Side-chain substitutions in a minibinder against a Micromonosporaceae hydrolase

A site made of β-strands flanked by helices and loops poses a double chemical problem: a binder must satisfy exposed backbone hydrogen-bonding groups while covering nonpolar side chains interspersed with charged ones. Such a site was examined on an alpha/beta fold hydrolase from Micromonosporaceae, whose sequence here may represent a single domain. Every structure described, and every gain, loss or lack of change in binding, was computed rather than measured.

Target sequence: MTTDDMRVRSADGTALAVRRRGAGDPVLLLHGSGGGLHSWAQVAELLAGRYETWMPARRGYHPSDVPPGPKSFPDEVADVIAVLAAIGRPAHLVGGSYGATLALHVAATEPARLRSLAVFEPPLFAAGHTLAPLL

Starting sequence of the 78-residue minibinder: SDPDPPARSVVLVFDGGDEEDVFEIYEDALEELEESGIPVEIVVVEDPGDEFEPDFDPDALSREDIREIYLYHRKQSQ

Predicted starting complex, target first:
Amino acid sequence: MTTDDMRVRSADGTALAVRRRGAGDPVLLLHGSGGGLHSWAQVAELLAGRYETWMPARRGYHPSDVPPGPKSFPDEVADVIAVLAAIGRPAHLVGGSYGATLALHVAATEPARLRSLAVFEPPLFAAGHTLAPLL
Amino acid sequence: SDPDPPARSVVLVFDGGDEEDVFEIYEDALEELEESGIPVEIVVVEDPGDEFEPDFDPDALSREDIREIYLYHRKQSQ
Repeated sequence: MTTDDMRVRSADGTALAVRRRGAGDPVLLLHGSGGGLHSWAQVAELLAGRYETWMPARRGYHPSDVPPGPKSFPDEVADVIAVLAAIGRPAHLVGGSYGATLALHVAATEPARLRSLAVFEPPLFAAGHTLAPLL
Repeated sequence: SDPDPPARSVVLVFDGGDEEDVFEIYEDALEELEESGIPVEIVVVEDPGDEFEPDFDPDALSREDIREIYLYHRKQSQ
């Protein structure tokens, strides 16, 4: 099993720490609020025999950059797109909670970068009513 | 016999959410996915321990992998 860490620079220059594990078709796993670089570690271990998992720490979560001021949803979408560009081929995208909302919006923005999408419990009452302001 | 089929997507709504609410809230994203050839399936999970089998082609992540990821996500959400 291969595990390594790398950094991916987003469109605005923000550096994102990304942990990679395994080999095979790429799976990008987006953590939700209160998570971090290790949120999907057990899932990455489960998948490592068949997939190459990519686990970014979102901006604002060490060891990714913590820019001053409030982060915006469009910035986080651009972060994910930068990670997808670093993967360099269509990937399976996975997200839960806030990560599910990110994944859905990434899919709407850059669907050609995705091989599939799996999202779990996207917020219904908050996400739908606030997506327009975040764009 | 074929090129890879279009990717599939799964949207899970927990706690008995209404499928129509998902379409209303995420309409733009779902329409873009459908137009890009990514058919969308919405699954409502009513009893978290019940058997979970998304009704879709396994060309995406396998059903067993999706189930394990879902179960892990649920544990973290509690």

In the starting model, the binder's first strand paired with the target backbone at Leu117, Val119 and Glu121. Its first helix lay against target Thr101, Leu104 and Leu124, and its second against target Trp40, Val43 and Phe120. Each trial was compared with the reference, the best design up to that point. Below, substitutions always belong to the binder, and target residues are identified as such.

In trial 1, Val11Ile, Ile25Ala and Ala29Pro together improved predicted binding and were carried forward. On the first strand, Ile11 kept valine's contacts with target Val119 and Pro122. In the first helix, Ala25 only grazed target Leu124, against which isoleucine had rested, and position 29 shifted from target Leu104 to His105. The larger strand residue may have filled space better, or the helix may have settled differently, but the contributions were not separated.

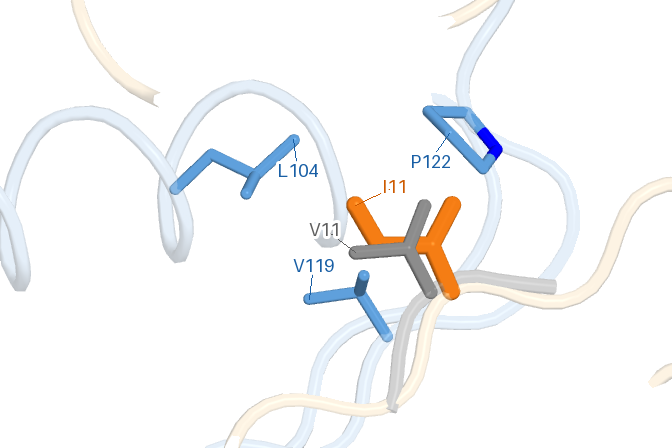
Val11Ile, with the old side chain in gray, the new one in orange, and target Leu104, Val119 and Pro122 in blue. Here and below, any dashes link polar atoms that lie close in one sampled model; only those that persist from model to model count as bonds in the text.

Trial 2 combined Arg8Thr, Asp28Glu and His73Trp, and predicted binding improved, giving a new reference. In the loop before the first strand, Thr8 formed a backbone hydrogen bond with target Arg115, which arginine had only brushed. Position 28 in the first helix had no lasting contact before or after. In the second helix, Trp73 gave up histidine's hydrogen bonds to target Ser97 and lay against target Trp40, Gly96, Ser97, Phe120 and Glu121. A broad indole ring plausibly suited this partly aromatic surface, although it was not tested alone.

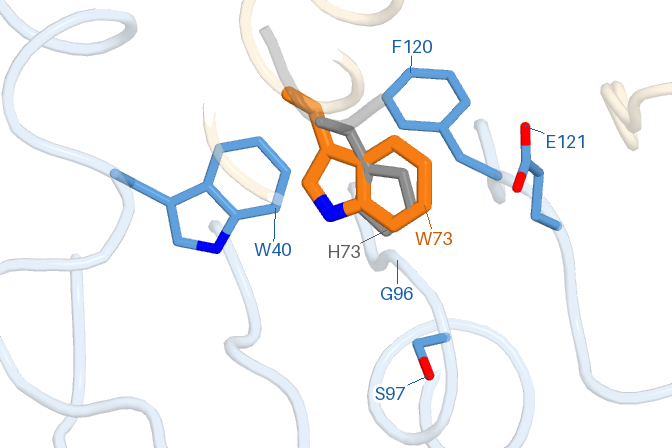
His73Trp with target Trp40, Gly96, Ser97, Phe120 and Glu121.

Asp59Pro, in trial 3, reduced predicted binding and was discarded. In the loop before the second helix, the backbone of Asp59 had hydrogen-bonded to target Arg115, whereas proline merely skimmed target Ser116. Binder Ile66 also lost contact with target Ala118, suggesting that proline's restricted backbone disturbed both the loop and the adjoining helix.

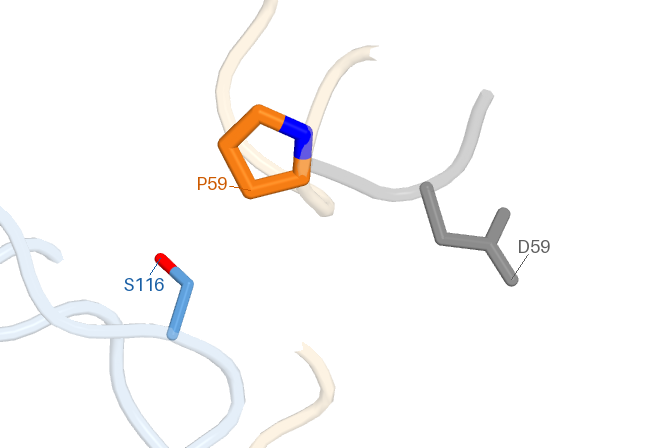
Asp59Pro near target Ser116, with the old binder superimposed on the new pose.

Trial 4 introduced Thr8Ser, Val13Ile and Asp59Arg, which left predicted binding essentially unchanged and were not retained. Ser8 lost the backbone bond to target Arg115. On the first strand, Ile13 still met target Phe120 and paired with target Glu121, but no longer with target Val119. Arg59 preserved its backbone bond to target Arg115 despite the charge reversal. A new salt bridge from binder Arg74 to target Glu121 may have offset the losses.

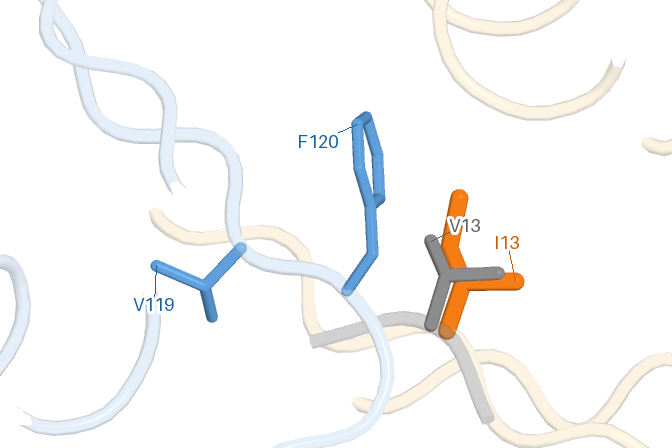
Val13Ile with target Val119 and Phe120.

With Pro29Asp in trial 5, predicted binding was reduced, so proline stayed. This first-helix position moved from target His105 to Thr130 and Leu131, while binder Tyr26 lost its hydrogen bond to target Thr101 and binder Leu12 left target Leu104. The charged residue appeared to favor another placement of the helix, whose new contacts did not repay those lost.

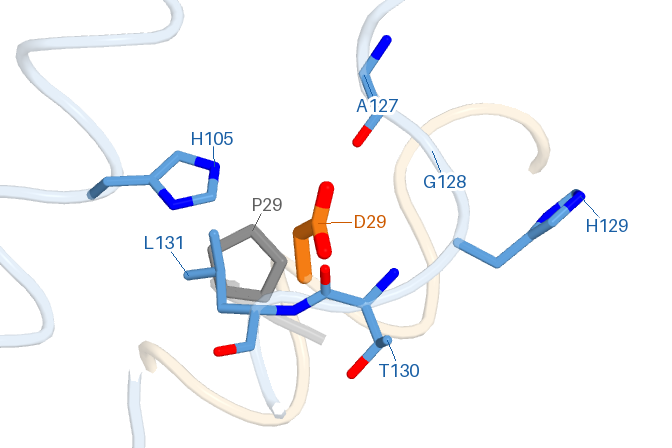
Pro29Asp with target His105, Thr130, Leu131 and neighboring residues.

Trial 6 tested Leu30His, also in the first helix; it reduced predicted binding and was dropped. Leucine had made only glancing contact with target Leu104, and histidine found no stable partner. Binder Tyr26 again lost its bond to target Thr101, and binder Leu12 and Phe14 parted from target Leu104 and Leu124, respectively. Leucine may therefore have acted indirectly, by holding the helix and strand in position.

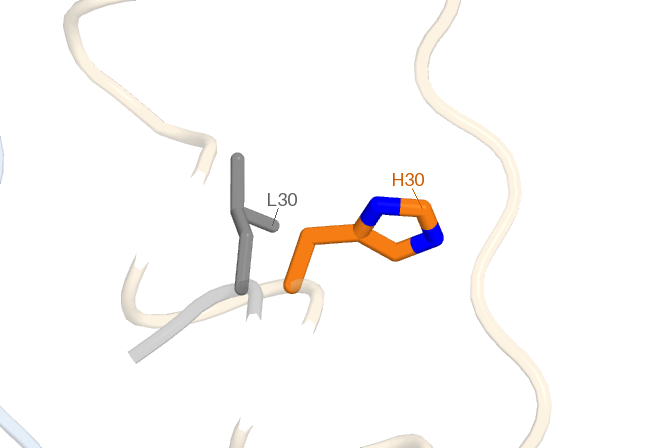
Leu30His, with the old binder superimposed on the new pose and no target residue near enough to draw.

In trial 7, Ala7Tyr, Ala25Lys and Gln76Leu greatly reduced predicted binding, and the reference stood. The original residues, in the opening loop, first helix and second helix, had lightly touched target Leu114 and Arg115, Leu124, and Ser39 and Gln42, respectively. The variant could not be placed reliably on the target, so its contacts offered no explanation.

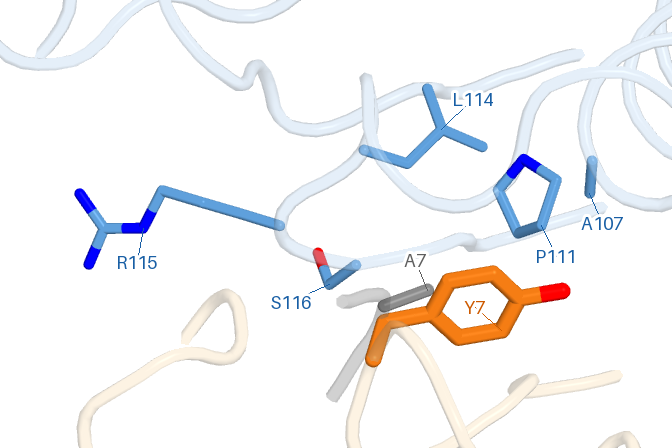
Ala7Tyr with target Ala107, Pro111, Leu114, Arg115 and Ser116.

Leu61Ala alone, in trial 8, sharply reduced predicted binding and was rejected. From the loop before the second helix, leucine had nestled against target Tyr51 and His92. With alanine, no dependable binding arrangement emerged. A methyl group was probably too short to reach these rings, which would have removed a hydrophobic anchor.

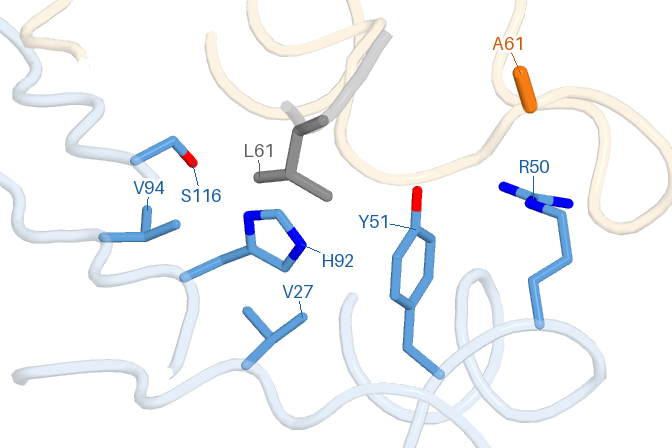
Leu61Ala, overlaid on the earlier pose, with target Tyr51, His92 and surrounding residues.

Trial 9 brought together Thr8Tyr, Val13Tyr and Asp65Glu. Predicted binding was about unchanged, and the reference was kept. Tyr8 exchanged a backbone bond for packing against target Leu114, Arg115 and Ser116. Tyr13 preserved valine's strand pairing and its contact with target Phe120. In the second helix, Glu65 kept the salt bridge to target Arg50 and hydrogen bond to target Tyr51 while adding packing against both. These additions brought no net benefit, perhaps because binder Tyr26 also lost contact with target Leu124.

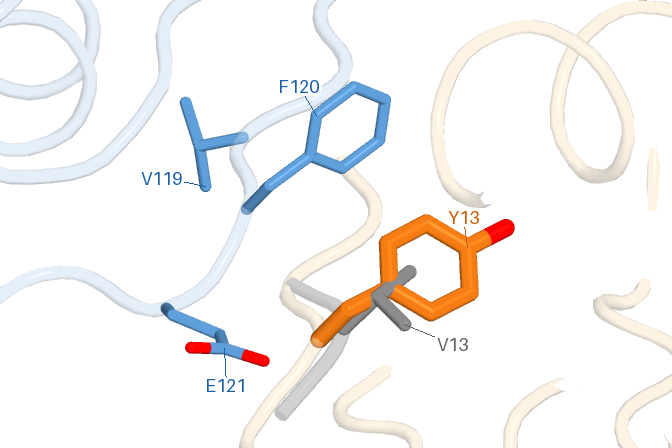
Val13Tyr with target Val119, Phe120 and Glu121.

After Ser9Asn, Tyr26His and Glu32Arg in trial 10, predicted binding remained much the same, and none was adopted. Asn9 lost serine's strand pairing with target Leu117. In the first helix, His26 kept the bond to the backbone of target Pro123 but lost the one to target Thr101. Arg32 stayed against target Ala108 and added hydrogen bonds to its backbone and to target Thr109. Gains and losses may have cancelled.

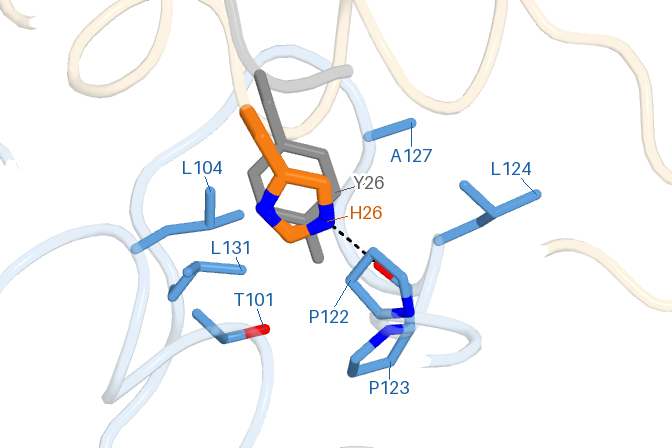
Tyr26His with target Thr101, Leu104, Pro122, Pro123 and nearby residues.

In trial 11, Ala7Leu improved predicted binding and entered the reference. Alanine had scarcely reached target Leu114 and Arg115. Leucine fitted against target Pro111, Leu114 and Ser116, and its backbone hydrogen-bonded to that of target Leu114. The longer aliphatic side chain probably secured the loop, extending the interface beyond the paired strand.

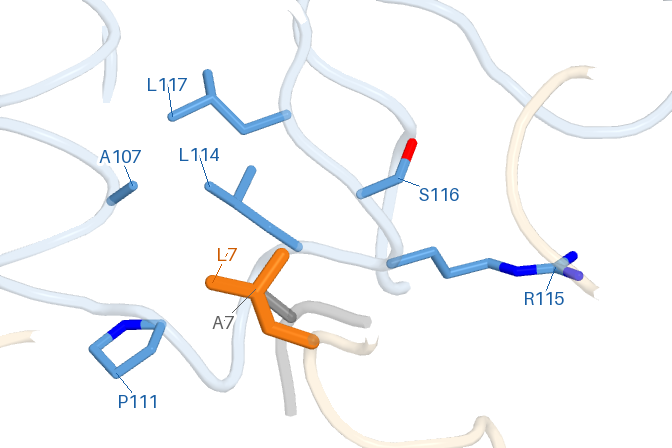
Ala7Leu with target Pro111, Leu114, Ser116 and their neighbors.

Trial 12 placed Asp15Pro in the first strand, where it reduced predicted binding and was not kept. Aspartate had sat close to the like charge of target Glu121. Proline replaced this apparent repulsion with packing, but binder Phe14 lost its own contact with that glutamate. Proline generally fits strands poorly, and local distortion may have outweighed any electrostatic relief.

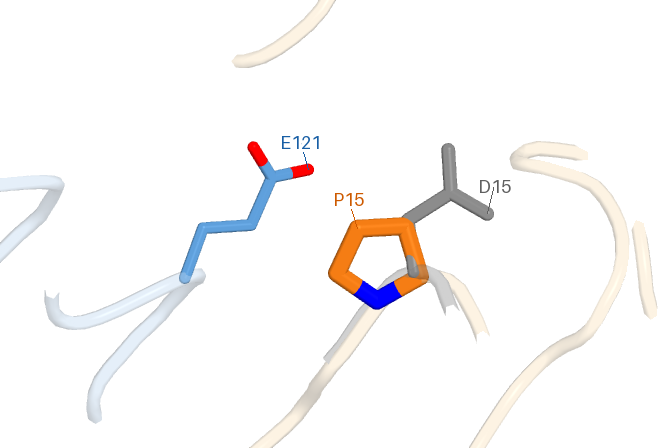
Asp15Pro beside target Glu121.

Glu27Arg, Asp65Glu and Ile66Val, in trial 13, improved predicted binding, and all were carried forward. Position 27 in the first helix made no persistent target contact in either form. In the second helix, Asp65 had by now retained only its salt bridge to target Arg50; the longer glutamate also packed against and hydrogen-bonded to target Tyr51. Val66 kept contact with target Ala118 but not Phe120. Glutamate's reach may have helped, although its presence in the neutral trial 9 cautioned against crediting it alone.

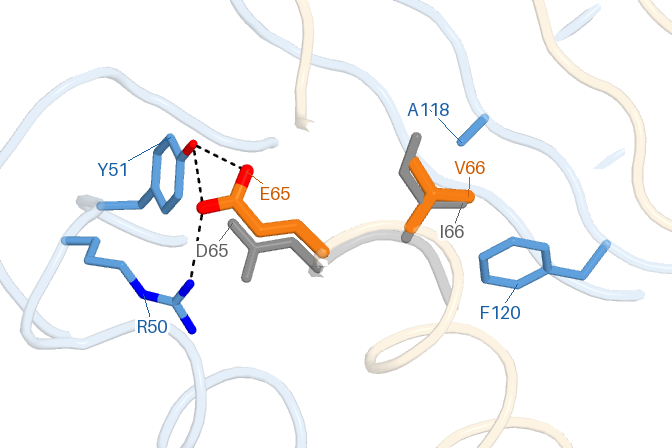
Asp65Glu and Ile66Val with target Arg50, Tyr51, Ala118 and Phe120.

Trial 14 comprised Ser9Val, Phe23Val and Asp59Arg, which reduced predicted binding severely and were discarded. Ser9 had paired with target Leu117, Phe23 in the first helix had lacked a steady target partner, and Asp59 had held target Arg115 by a backbone bond and a salt bridge. The variant's placement was too uncertain to interpret. Charge repulsion was possible, but Asp59Arg had been tolerated in trial 4, so disturbed strand pairing or internal packing could also have been responsible.

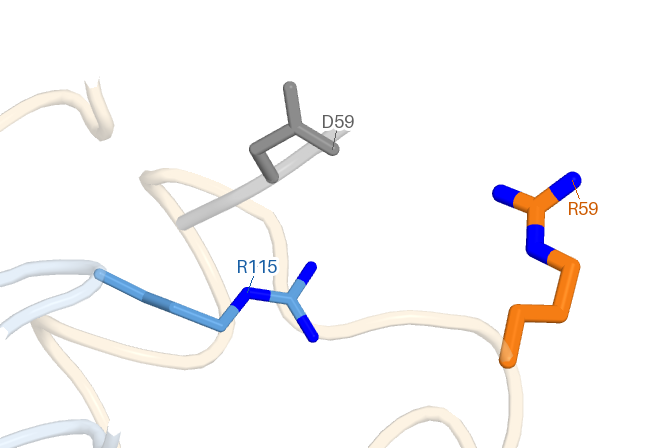
Asp59Arg beside target Arg115, with the variant overlaid on the earlier pose.

When trial 15 introduced Leu12Val in the first strand, predicted binding was reduced and leucine was retained. Leucine had spanned target Val119 on the strand and Leu104 on the adjacent helix. Valine touched target Val119 and Pro122, and seemed too short to bridge strand and helix.

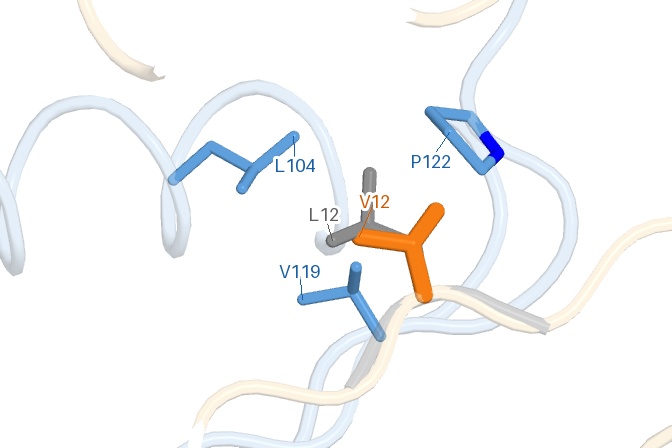
Leu12Val with target Leu104, Val119 and Pro122.

In trial 16, Glu68Leu greatly reduced predicted binding and was set aside. The second-helix glutamate had formed a salt bridge with target Arg50, whereas leucine only grazed target Leu46. The likely cost was the loss of a charge pair with little hydrophobic burial in return.

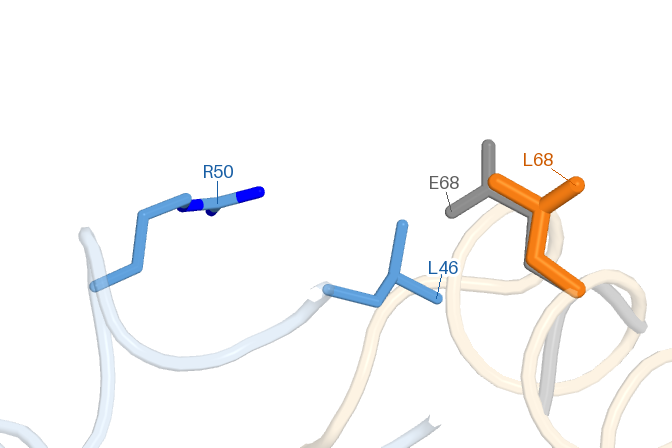
Glu68Leu with target Leu46 and Arg50.

Tyr26Gln, in trial 17, reduced predicted binding, leaving the reference in place. Glutamine reproduced tyrosine's hydrogen bonds to target Thr101 and the backbone of target Pro123, but no longer packed against that proline, and binder Leu12 slipped from target Leu104. Given the tolerance of histidine in trial 10, albeit alongside other substitutions, a flat ring seemed to offer something that hydrogen bonds alone did not.

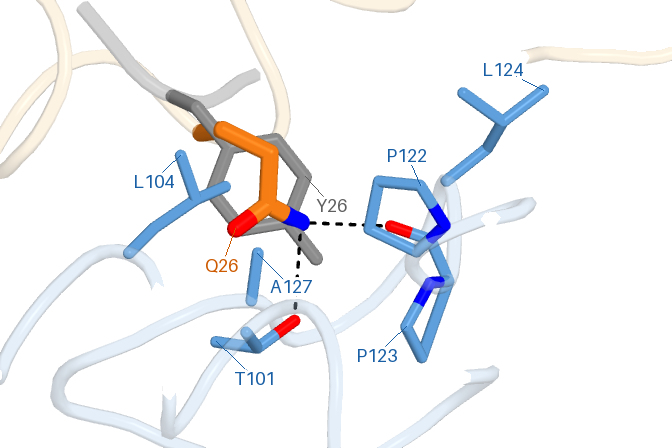
Tyr26Gln with target Thr101, Leu104, Pro122, Pro123 and nearby residues.

Trial 18 combined Thr8Val, Glu65Arg and Gln76Leu; predicted binding was strongly reduced, and none was kept. Thr8 and Gln76 had been marginal to the interface, while Glu65 had engaged target Arg50 and Tyr51. No trustworthy bound model resulted. Placing arginine opposite target Arg50 was a plausible cause, but Gln76Leu had also accompanied the large loss in trial 7 and could not be excluded.

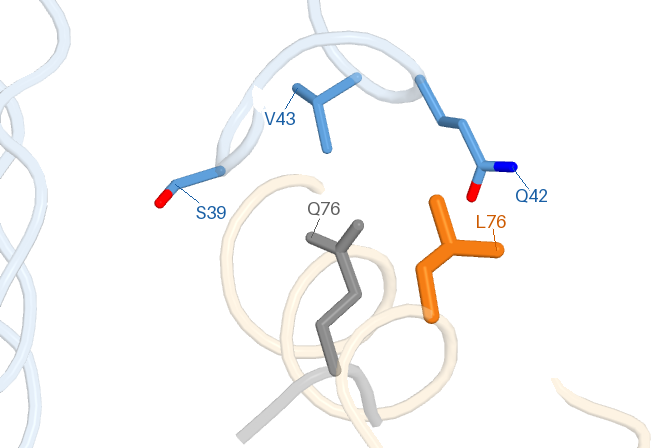
Gln76Leu with target Ser39, Gln42 and Val43.

With Tyr70Arg in trial 19, predicted binding was greatly reduced, so tyrosine remained. From the second helix, it had lain against target Phe120 and Glu121 and hydrogen-bonded to the latter. Arginine kept only the phenylalanine contact and formed no salt bridge, while binder Ile11 and Val66 both left target Ala118. Aromatic shape apparently mattered more here than complementary charge.

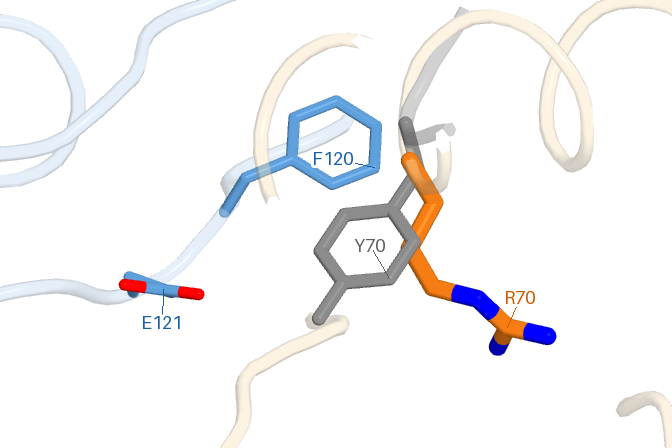
Tyr70Arg with target Phe120 and Glu121.

The best design overall came from trial 13, and its predicted binding was greatly improved over the start, with a confidently modelled interface. It carried Ala7Leu, Arg8Thr, Val11Ile, Ile25Ala, Glu27Arg, Asp28Glu, Ala29Pro, Asp65Glu, Ile66Val and His73Trp.

Final sequence: SDPDPPLTSVILVFDGGDEEDVFEAYREPLEELEESGIPVEIVVVEDPGDEFEPDFDPDALSREEVREIYLYWRKQSQ

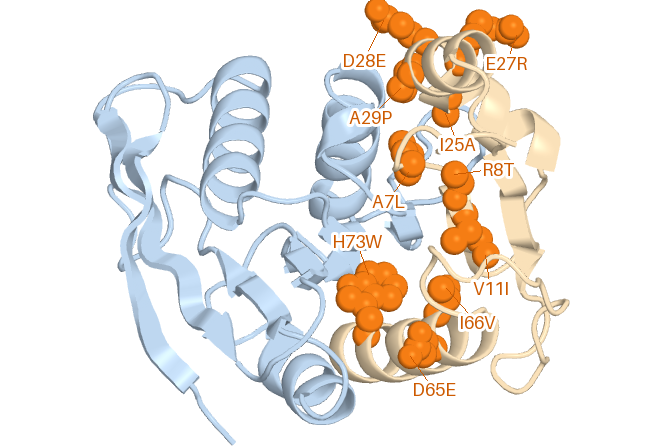
The final complex, with the target in pale blue, the binder in pale orange and side chains that differ from the start as orange spheres.

Taken together, the predictions favored a binder strand paired through positions 9, 11 and 13 with target Leu117, Val119 and Glu121, supported by packing on both sides. They favored leucine over shorter side chains at binder positions 7, 12 and 61, facing target Leu114, Leu104 and Tyr51, respectively. Tyrosine was preferred at 26, beside target Thr101 and Pro123, and at 70, beside target Phe120 and Glu121, as was glutamate at 68, opposite target Arg50. Binder Glu65 and Trp73 were supported only in combination with other substitutions. The predictions argued against proline at 15 or 59, aspartate in place of Pro29, histidine in place of Leu30 and, most strongly among single substitutions, shortening Leu61, making Glu68 nonpolar or trading the ring of Tyr70 for a positive charge.